The target is a Pseudomonas protein containing a transglycosylase SLT domain. Its binding site spans a helix, a strand region and an adjoining loop, and the binder is a nanobody.

Target sequence: MATSVTWAGLALLCFALKSHSAELPPPAYQLAAHAANIPSEVLYSVALQESGTRLRGQLVPWPWTLNVAGASYRFATRADACTALIIALAQAGPKRVDVGLGQVNMGWNGQRFKSSNPCDALNPYKNLDVAAQMLAELRAWR

Starting nanobody: QVQLVESGGGLVQAEGSLRLSCLVSGDFFGLLSMGWYRQAPGKQREFVARISFRGGTNYADSVRGRFTISKDNSKKTLYLQMGSLQPEDTAVYYCRLLNVGDYWGQGTQVTVSS

Predicted complex (target, then binder):
Amino acid sequence: MATSVTWAGLALLCFALKSHSAELPPPAYQLAAHAANIPSEVLYSVALQESGTRLRGQLVPWPWTLNVAGASYRFATRADACTALIIALAQAGPKRVDVGLGQVNMGWNGQRFKSSNPCDALNPYKNLDVAAQMLAELRAWR
Amino acid sequence: QVQLVESGGGLVQAEGSLRLSCLVSGDFFGLLSMGWYRQAPGKQREFVARISFRGGTNYADSVRGRFTISKDNSKKTLYLQMGSLQPEDTAVYYCRLLNVGDYWGQGTQVTVSS
Repeated sequence: MATSVTWAGLALLCFALKSHSAELPPPAYQLAAHAANIPSEVLYSVALQESGTRLRGQLVPWPWTLNVAGASYRFATRADACTALIIALAQAGPKRVDVGLGQVNMGWNGQRFKSSNPCDALNPYKNLDVAAQMLAELRAWR
Repeated sequence: QVQLVESGGGLVQAEGSLRLSCLVSGDFFGLLSMGWYRQAPGKQREFVARISFRGGTNYADSVRGRFTISKDNSKKTLYLQMGSLQPEDTAVYYCRLLNVGDYWGQGTQVTVSS
């Protein structure tokens, strides 16, 4: 049956996942979601949408992910992603670079990391904290 | 709008050598991890070699020691140096981007005669 996909539809998908078991998102998502007062399943779903990659046939969020000028690049390690991030910022400019699990735009939102080291945006905990706060701010306008 | 164009294939005798090239169009070549795959008649496409954007390499067991993968960032070109070629290496060889999308070249035929 064809169903319309809406904001409510996305939330129902998250609830359907809950109904199958008491499975929770990994602890990093729970911590960030709790601090932002949002459901951890919503944060995890956003991370899947933003940084999801196929790993052995399963879609999982990938922390070593950059979007540079509209193209998504994946890296095997944090060190590789950090080297690539420095290059991408220099060549594309921060407004064209999104980073990490939540794909945080470095030009518009990079200041939220409160760090002179741009590679701090790759830290899964820091990235999810920023992404969760941004998501909480969007919900306040609903 | 990334395009991959392979070249350098052809007919060669067993124990011979070939060098394949893959020219990449587009920006940010220095961020690319890339690889070579091949498909022999009647077989599925199989991994041959890969190189990370930082230069780390990995090879299929069947080609290790005979093939060398490399990149030239200034020329936006990926290479496969193939040595000690055997008839079993006969295939269409494809280059591929590994860390961006699902981009493949058109393929170049390598035929190794006994």

All structures and binding effects here are computational predictions, with no experimental measurement behind them. Residues are numbered sequentially along each chain, not by an antibody scheme. Substitutions are always in the nanobody, and the target's residues are marked as such. Each variant is built on and compared with the baseline, the best design so far.

## Variant 1

What do p.Leu31Met, p.Phe53Lys and p.Gly101Asp do? In CDR1, Leu31 rests against target Tyr73, Ala84 and Ile87. In CDR2, Phe53 covers target Phe75, Asp80, Thr83 and Ala84, while Gly101 in CDR3 grazes target Ser72 and Arg74.

Prediction: The variant scores far below the baseline, with no reliable pose. Lysine may be a poor replacement for a ring on this largely nonpolar patch.

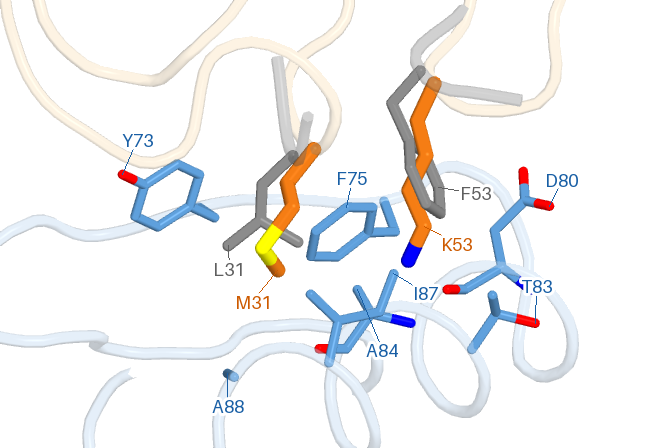
p.Leu31Met and p.Phe53Lys are overlaid on the baseline pose near target Tyr73 and Phe75, with old side chains gray, new ones orange and target residues blue. Here and below, any dashes link polar atoms that lie close in one sampled model; the discussion ignores those that don't recur across predictions.

## Variant 2

What follows from p.Leu31Ser and p.Val100Met, where both original residues touch target Tyr73?

Prediction: Predicted binding is greatly reduced, and the placement is uncertain. Small, polar serine probably cannot fill leucine's space, though methionine may also contribute.

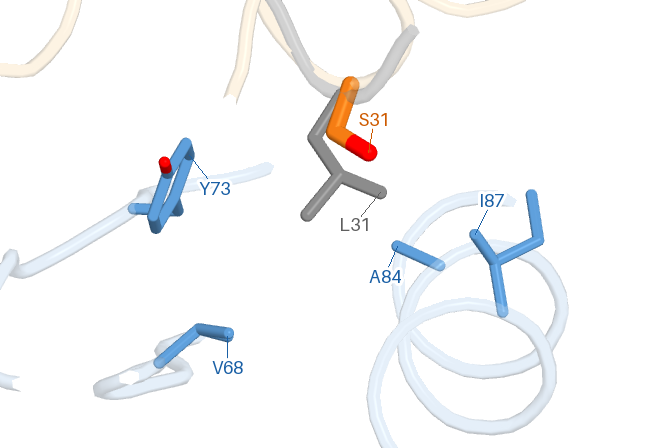
p.Leu31Ser is overlaid on the baseline pose near target Tyr73 and Ile87.

## Variant 3

How do p.Leu31Glu and p.Phe53Ala fare, at two positions bordering target Ala84?

Prediction: They are predicted to be strongly deleterious, leaving no dependable pose. Burying a charge and removing a ring could each be costly.

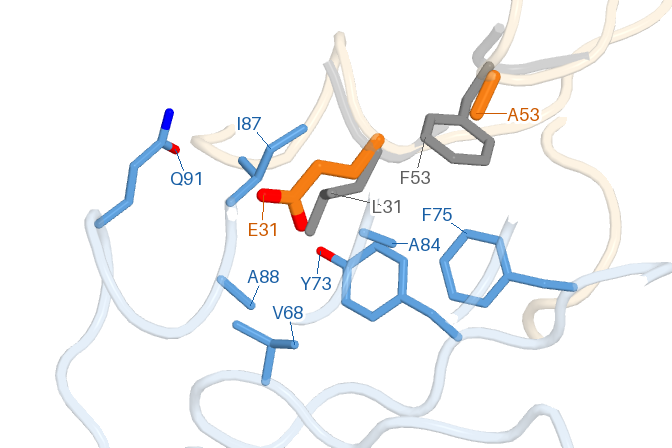
p.Leu31Glu and p.Phe53Ala are overlaid on the baseline pose near target Phe75 and Ala84.

## Variant 4

What about p.Leu32Val and p.Arg54Lys? Leu32 leans on target Tyr73, and Arg54 forms a salt bridge with target Asp80 and a hydrogen bond with target Thr83.

Prediction: This variant is predicted to bind better and becomes the baseline. Lys54 keeps the salt bridge but loses the hydrogen bond, and Val32 only brushes target Tyr73. These contacts do not explain the gain.

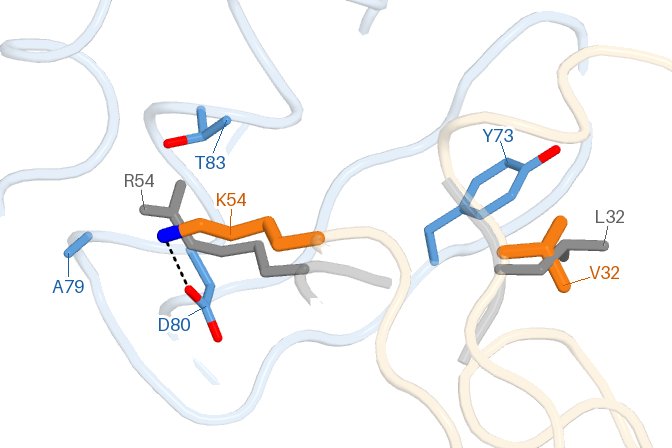
p.Arg54Lys and p.Leu32Val appear with target Tyr73, Asp80 and Thr83.

## Variant 5

What comes of p.Phe53Arg, p.Lys54Asn and p.Asn99Met? Phe53 and Lys54 face the target helix, and Asn99 in CDR3 hydrogen-bonds to the backbone of target Arg74.

Prediction: The design is far inferior by the score and cannot be placed confidently. Losing the aromatic ring and the polar amide may both matter.

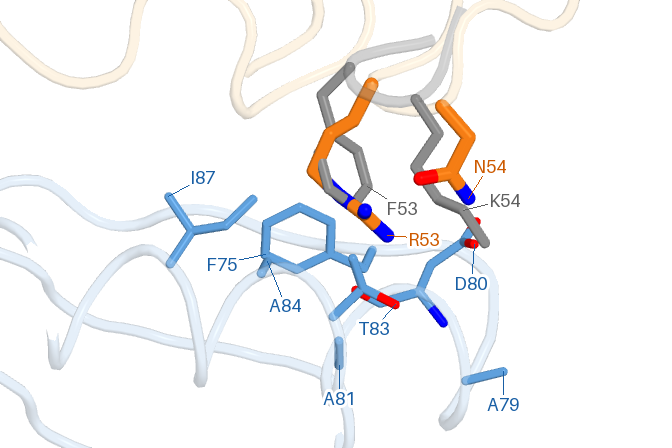
p.Phe53Arg and p.Lys54Asn are overlaid on the baseline pose near target Phe75 and Asp80.

## Variant 6

What changes with p.Gly30Val, p.Asn58Glu and p.Val100Ser? Of the original residues, only Val100 makes steady contact, with target Tyr73.

Prediction: Predicted binding is improved, and all three are carried forward. Ser100 retains that contact and hydrogen-bonds to the backbone of target Ser72, plausibly anchoring CDR3 to the strand. Val30 skims target Ile87 and Gln91, Glu58 has no steady partner, and the nanobody's Asp27 gains a backbone hydrogen bond to target Tyr73.

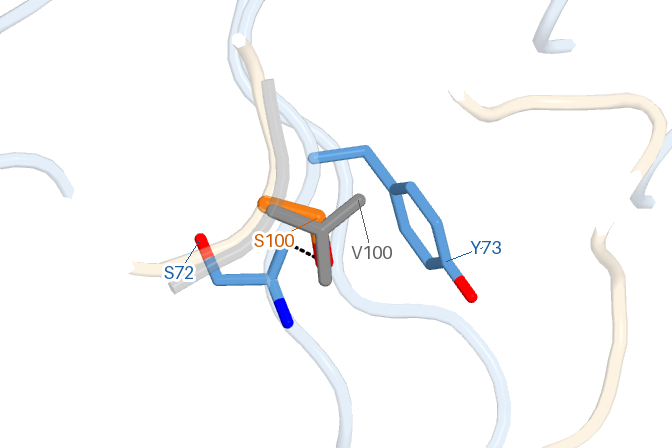
p.Val100Ser appears with target Ser72 and Tyr73.

## Variant 7

What is the effect of p.Met34Leu in CDR1 and p.Gly56Arg in CDR2, where neither residue steadily touches the target?

Prediction: The pair is predicted to be about neutral and is not kept. The new residues also lack lasting contacts, which probably explains this.

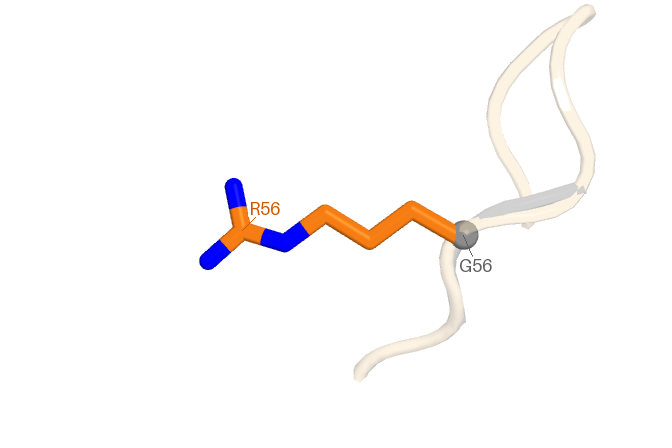
p.Gly56Arg is shown, with no target residue close enough to draw.

## Variant 8

How do p.Val32Leu, p.Lys54Thr and p.Ser100Val compare? Val32 lightly touches target Tyr73, Lys54 pairs with target Asp80, and Ser100 bonds to target Ser72.

Prediction: The variant scores below the baseline. Leu32 and Val100 both lie against target Tyr73, but the salt bridge and the hydrogen bonds from Ser100 and Asp27 disappear. Added nonpolar contact apparently does not compensate.

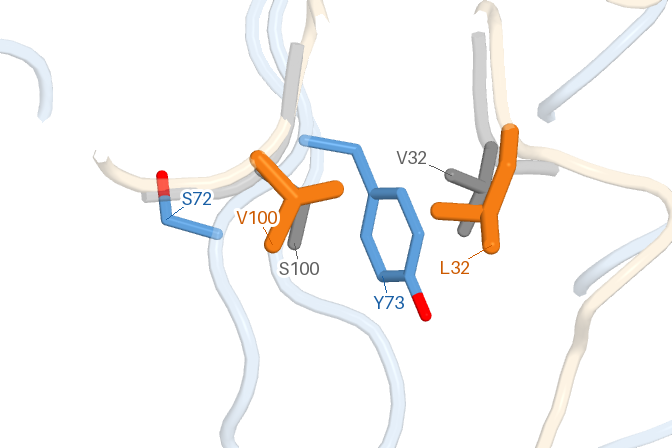
p.Ser100Val and p.Val32Leu appear with target Ser72 and Tyr73.

## Variant 9

What happens with p.Lys54Arg, p.Asn99Asp and p.Ser100Gly, replacing the partners of target Asp80, Arg74 and Ser72?

Prediction: The design is predicted to bind much worse, without a trustworthy pose. Aspartate and glycine lack side-chain hydrogen-bond donors, which may loosen CDR3 from the strand.

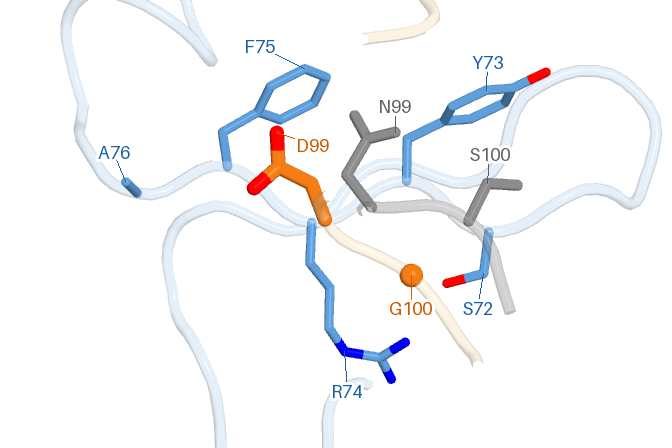
p.Asn99Asp and p.Ser100Gly appear with target Ser72 and Arg74.

## Variant 10

How does CDR1 respond to p.Asp27Tyr, p.Phe28Leu and p.Val30Pro? Asp27 bonds to target Tyr73, Phe28 nestles against target Val68, Ala69, Gln91 and Ala92, and Val30 skims the helix.

Prediction: The result is inferior by the score. Tyr27 meets target Ala71 and Tyr73, Leu28 takes over the backbone bond, and Pro30 still skims the helix. Phe28's packing is gone, and Leu31 and Ser100 lose contact with target Val68 and Tyr73, respectively, suggesting a poorer fit.

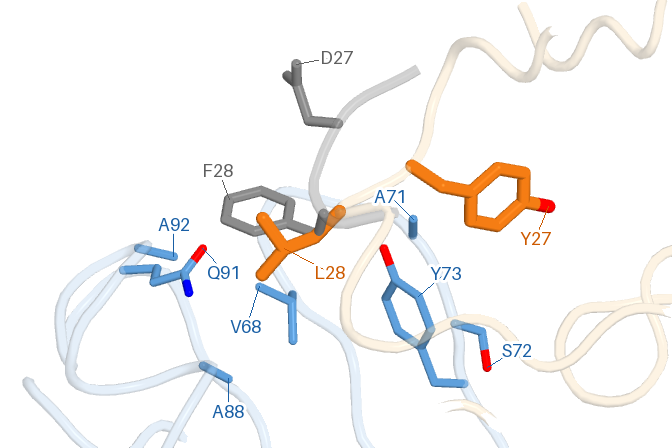
p.Phe28Leu and p.Asp27Tyr appear with target Val68, Ala71 and Tyr73.

## Variant 11

What do p.Phe28Val, p.Phe53Pro and p.Asn99His yield, replacing both interface phenylalanines and the partner of target Arg74?

Prediction: Predicted binding is sharply reduced, with no settled pose. Valine and proline probably cover too little of the surface that the rings occupy.

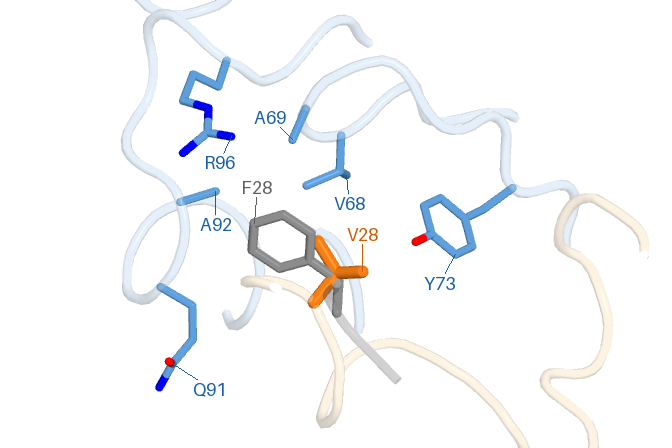
p.Phe28Val appears with target Val68, Ala69 and Ala92.

## Variant 12

What about p.Lys54Arg with p.Ser100Val, where the current residues engage target Asp80 and Ser72?

Prediction: The pair is predicted to be deleterious. Arg54 hydrogen-bonds to target Thr83 but forms no salt bridge, and Val100 cannot supply serine's hydrogen bond. That bond is also missing in variant 8, hinting that the hydroxyl matters.

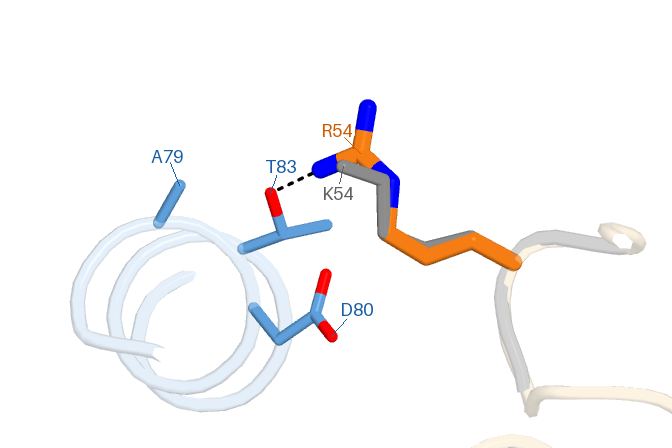
p.Lys54Arg appears near target Asp80 and Thr83, with the old binder overlaid on the new pose.

## Variant 13

How do p.Phe28Ile, p.Val32Leu and p.Asn99Ser perform, at positions touching target Val68, Tyr73 and Arg74, respectively?

Prediction: They score far below the baseline, and the pose is unresolved. Isoleucine lacks the flat ring and serine the amide's reach, so either may be responsible.

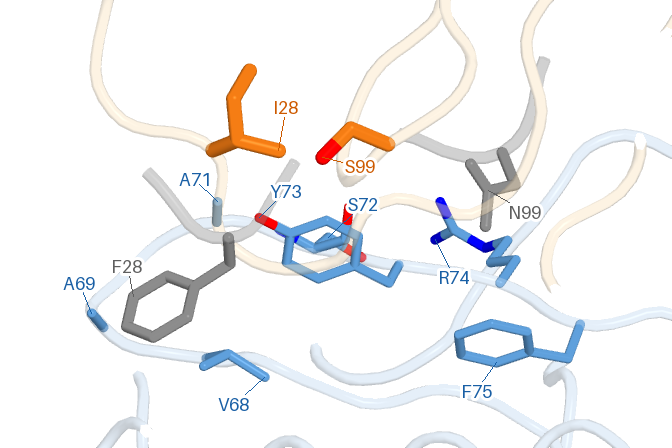
p.Phe28Ile and p.Asn99Ser are overlaid on the baseline pose near target Val68 and Arg74.

## Variant 14

What results from p.Phe28Glu, p.Val30Ser and p.Phe53His, which replace three nonpolar residues along the target helix?

Prediction: The variant is predicted to bind far worse and has no convincing placement. Polar groups probably shed water here without finding enough partners in return.

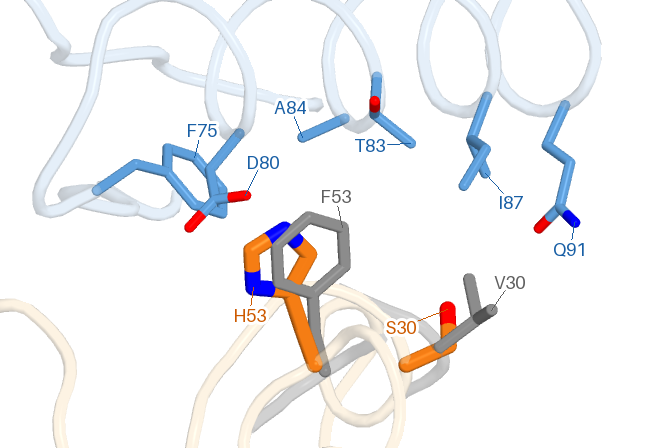
p.Phe53His and p.Val30Ser are overlaid on the baseline pose near target Phe75 and Ile87.

## Variant 15

What do p.Phe28Tyr, p.Val30His and p.Asn99Tyr bring? Phe28 and Val30 lie by target Gln91, and Asn99 holds the backbone of target Arg74.

Prediction: The design is markedly inferior by the score. Tyr28 touches target Val68, Tyr73 and Ala92, and His30 hydrogen-bonds to target Gln91. Tyr99 and Gly101 make backbone bonds to target Thr53, but those to target Ser72, Tyr73 and Arg74 vanish. CDR3 seems displaced from its strand.

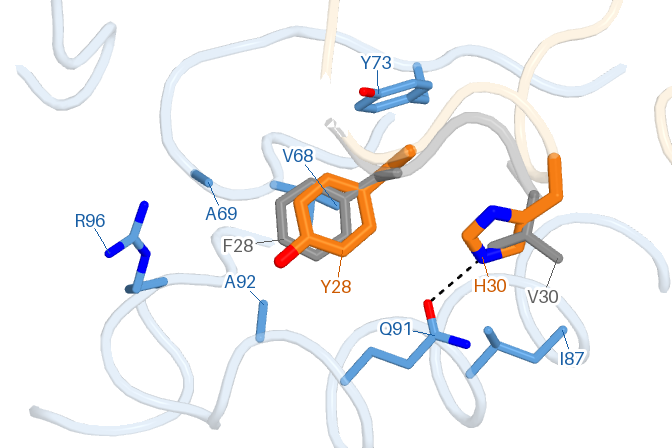
p.Phe28Tyr and p.Val30His appear with target Val68, Tyr73 and Gln91.

## Variant 16

What follows from p.Leu31Tyr and p.Ser100Met? Leu31 sits among target Val68, Tyr73, Ala84 and Ile87, and Ser100 bonds to target Ser72.

Prediction: Predicted binding is heavily reduced, with the pose in doubt. Tyrosine may crowd leucine's space, while methionine forfeits the hydroxyl.

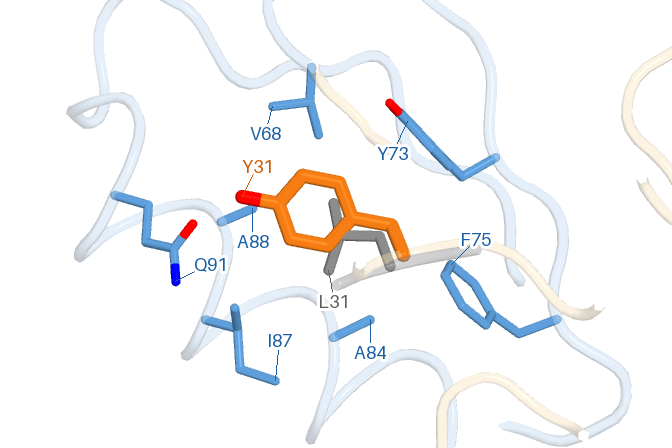
p.Leu31Tyr is overlaid on the baseline pose near target Tyr73 and Ile87.

## Variant 17

How do p.Phe28Tyr and p.Leu31Tyr fare together, where both original residues contact target Val68?

Prediction: They are predicted to be highly deleterious, giving no credible pose. Extra bulk and two hydroxyls may not suit this nonpolar surface.

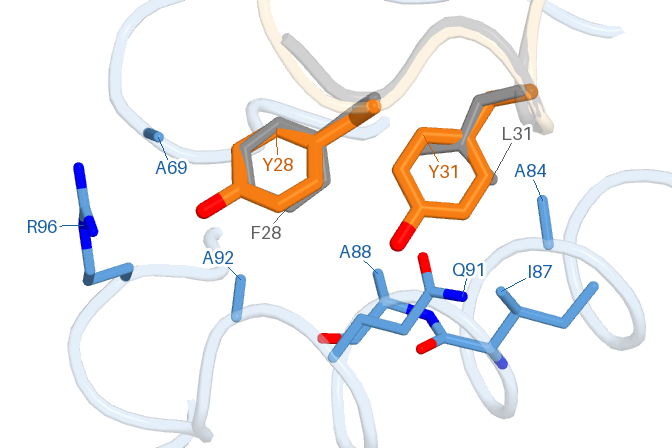
p.Leu31Tyr and p.Phe28Tyr appear with target Ile87, Gln91 and Ala92.

## Variant 18

What is the effect of p.Val32Leu, p.Ser33Asn and p.Lys54Ile? Val32 grazes target Tyr73, Ser33 has no steady contact, and Lys54 forms the salt bridge to target Asp80.

Prediction: The variant is superior by the score and is kept. Leu32 packs more fully against target Tyr73, Asn33 has no lasting partner, and Ile54 only brushes target Asp80 and Thr83. The salt bridge thus seems dispensable. Leu32 may help with Ser100 present, but no single substitution can be credited.

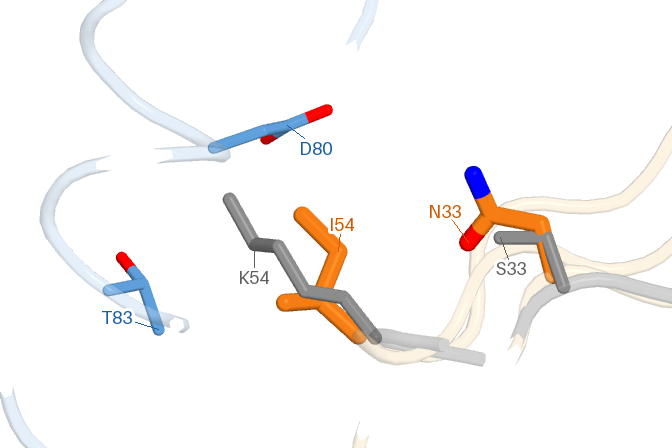
p.Lys54Ile and p.Ser33Asn appear with target Asp80 and Thr83.

## The resulting design

Variant 18 is the best overall, with a confidently modelled interface and a score far above the start. It carries p.Gly30Val, p.Ser33Asn, p.Arg54Ile, p.Asn58Glu and p.Val100Ser.

Final nanobody: QVQLVESGGGLVQAEGSLRLSCLVSGDFFVLLNMGWYRQAPGKQREFVARISFIGGTEYADSVRGRFTISKDNSKKTLYLQMGSLQPEDTAVYYCRLLNSGDYWGQGTQVTVSS

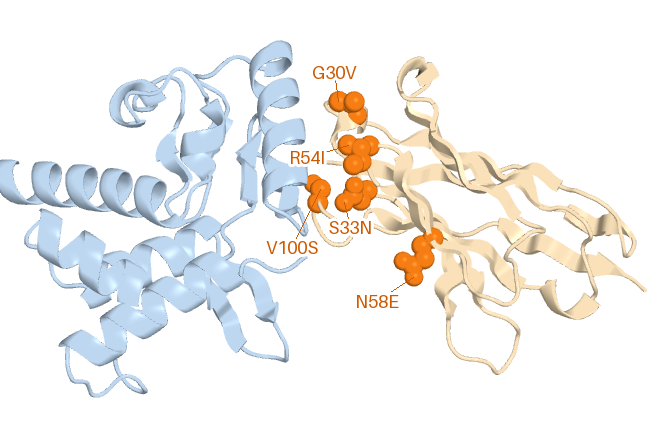
The final complex shows the target in pale blue, the nanobody in pale orange and side chains that differ from the start as orange spheres.

## What the target wants

The predictions favor a nonpolar core: Phe28 against target Val68, Ala69, Gln91 and Ala92, Leu31 between target Tyr73 and the helix, and Phe53 over target Phe75 and Ala84. Leucine or valine at position 32 borders target Tyr73. Beside this core, they favor small polar residues, Asn99 and Ser100, hydrogen-bonding to the backbone of target Arg74 and Ser72. Position 54 appears not to need a positive charge.

The predictions argue against shrinking, enlarging or adding polarity to the core, and against replacing either polar CDR3 anchor. Every variant altering position 28, 31, 53 or 99 scores below its baseline, although each carries several substitutions, so the individual costs remain inferences.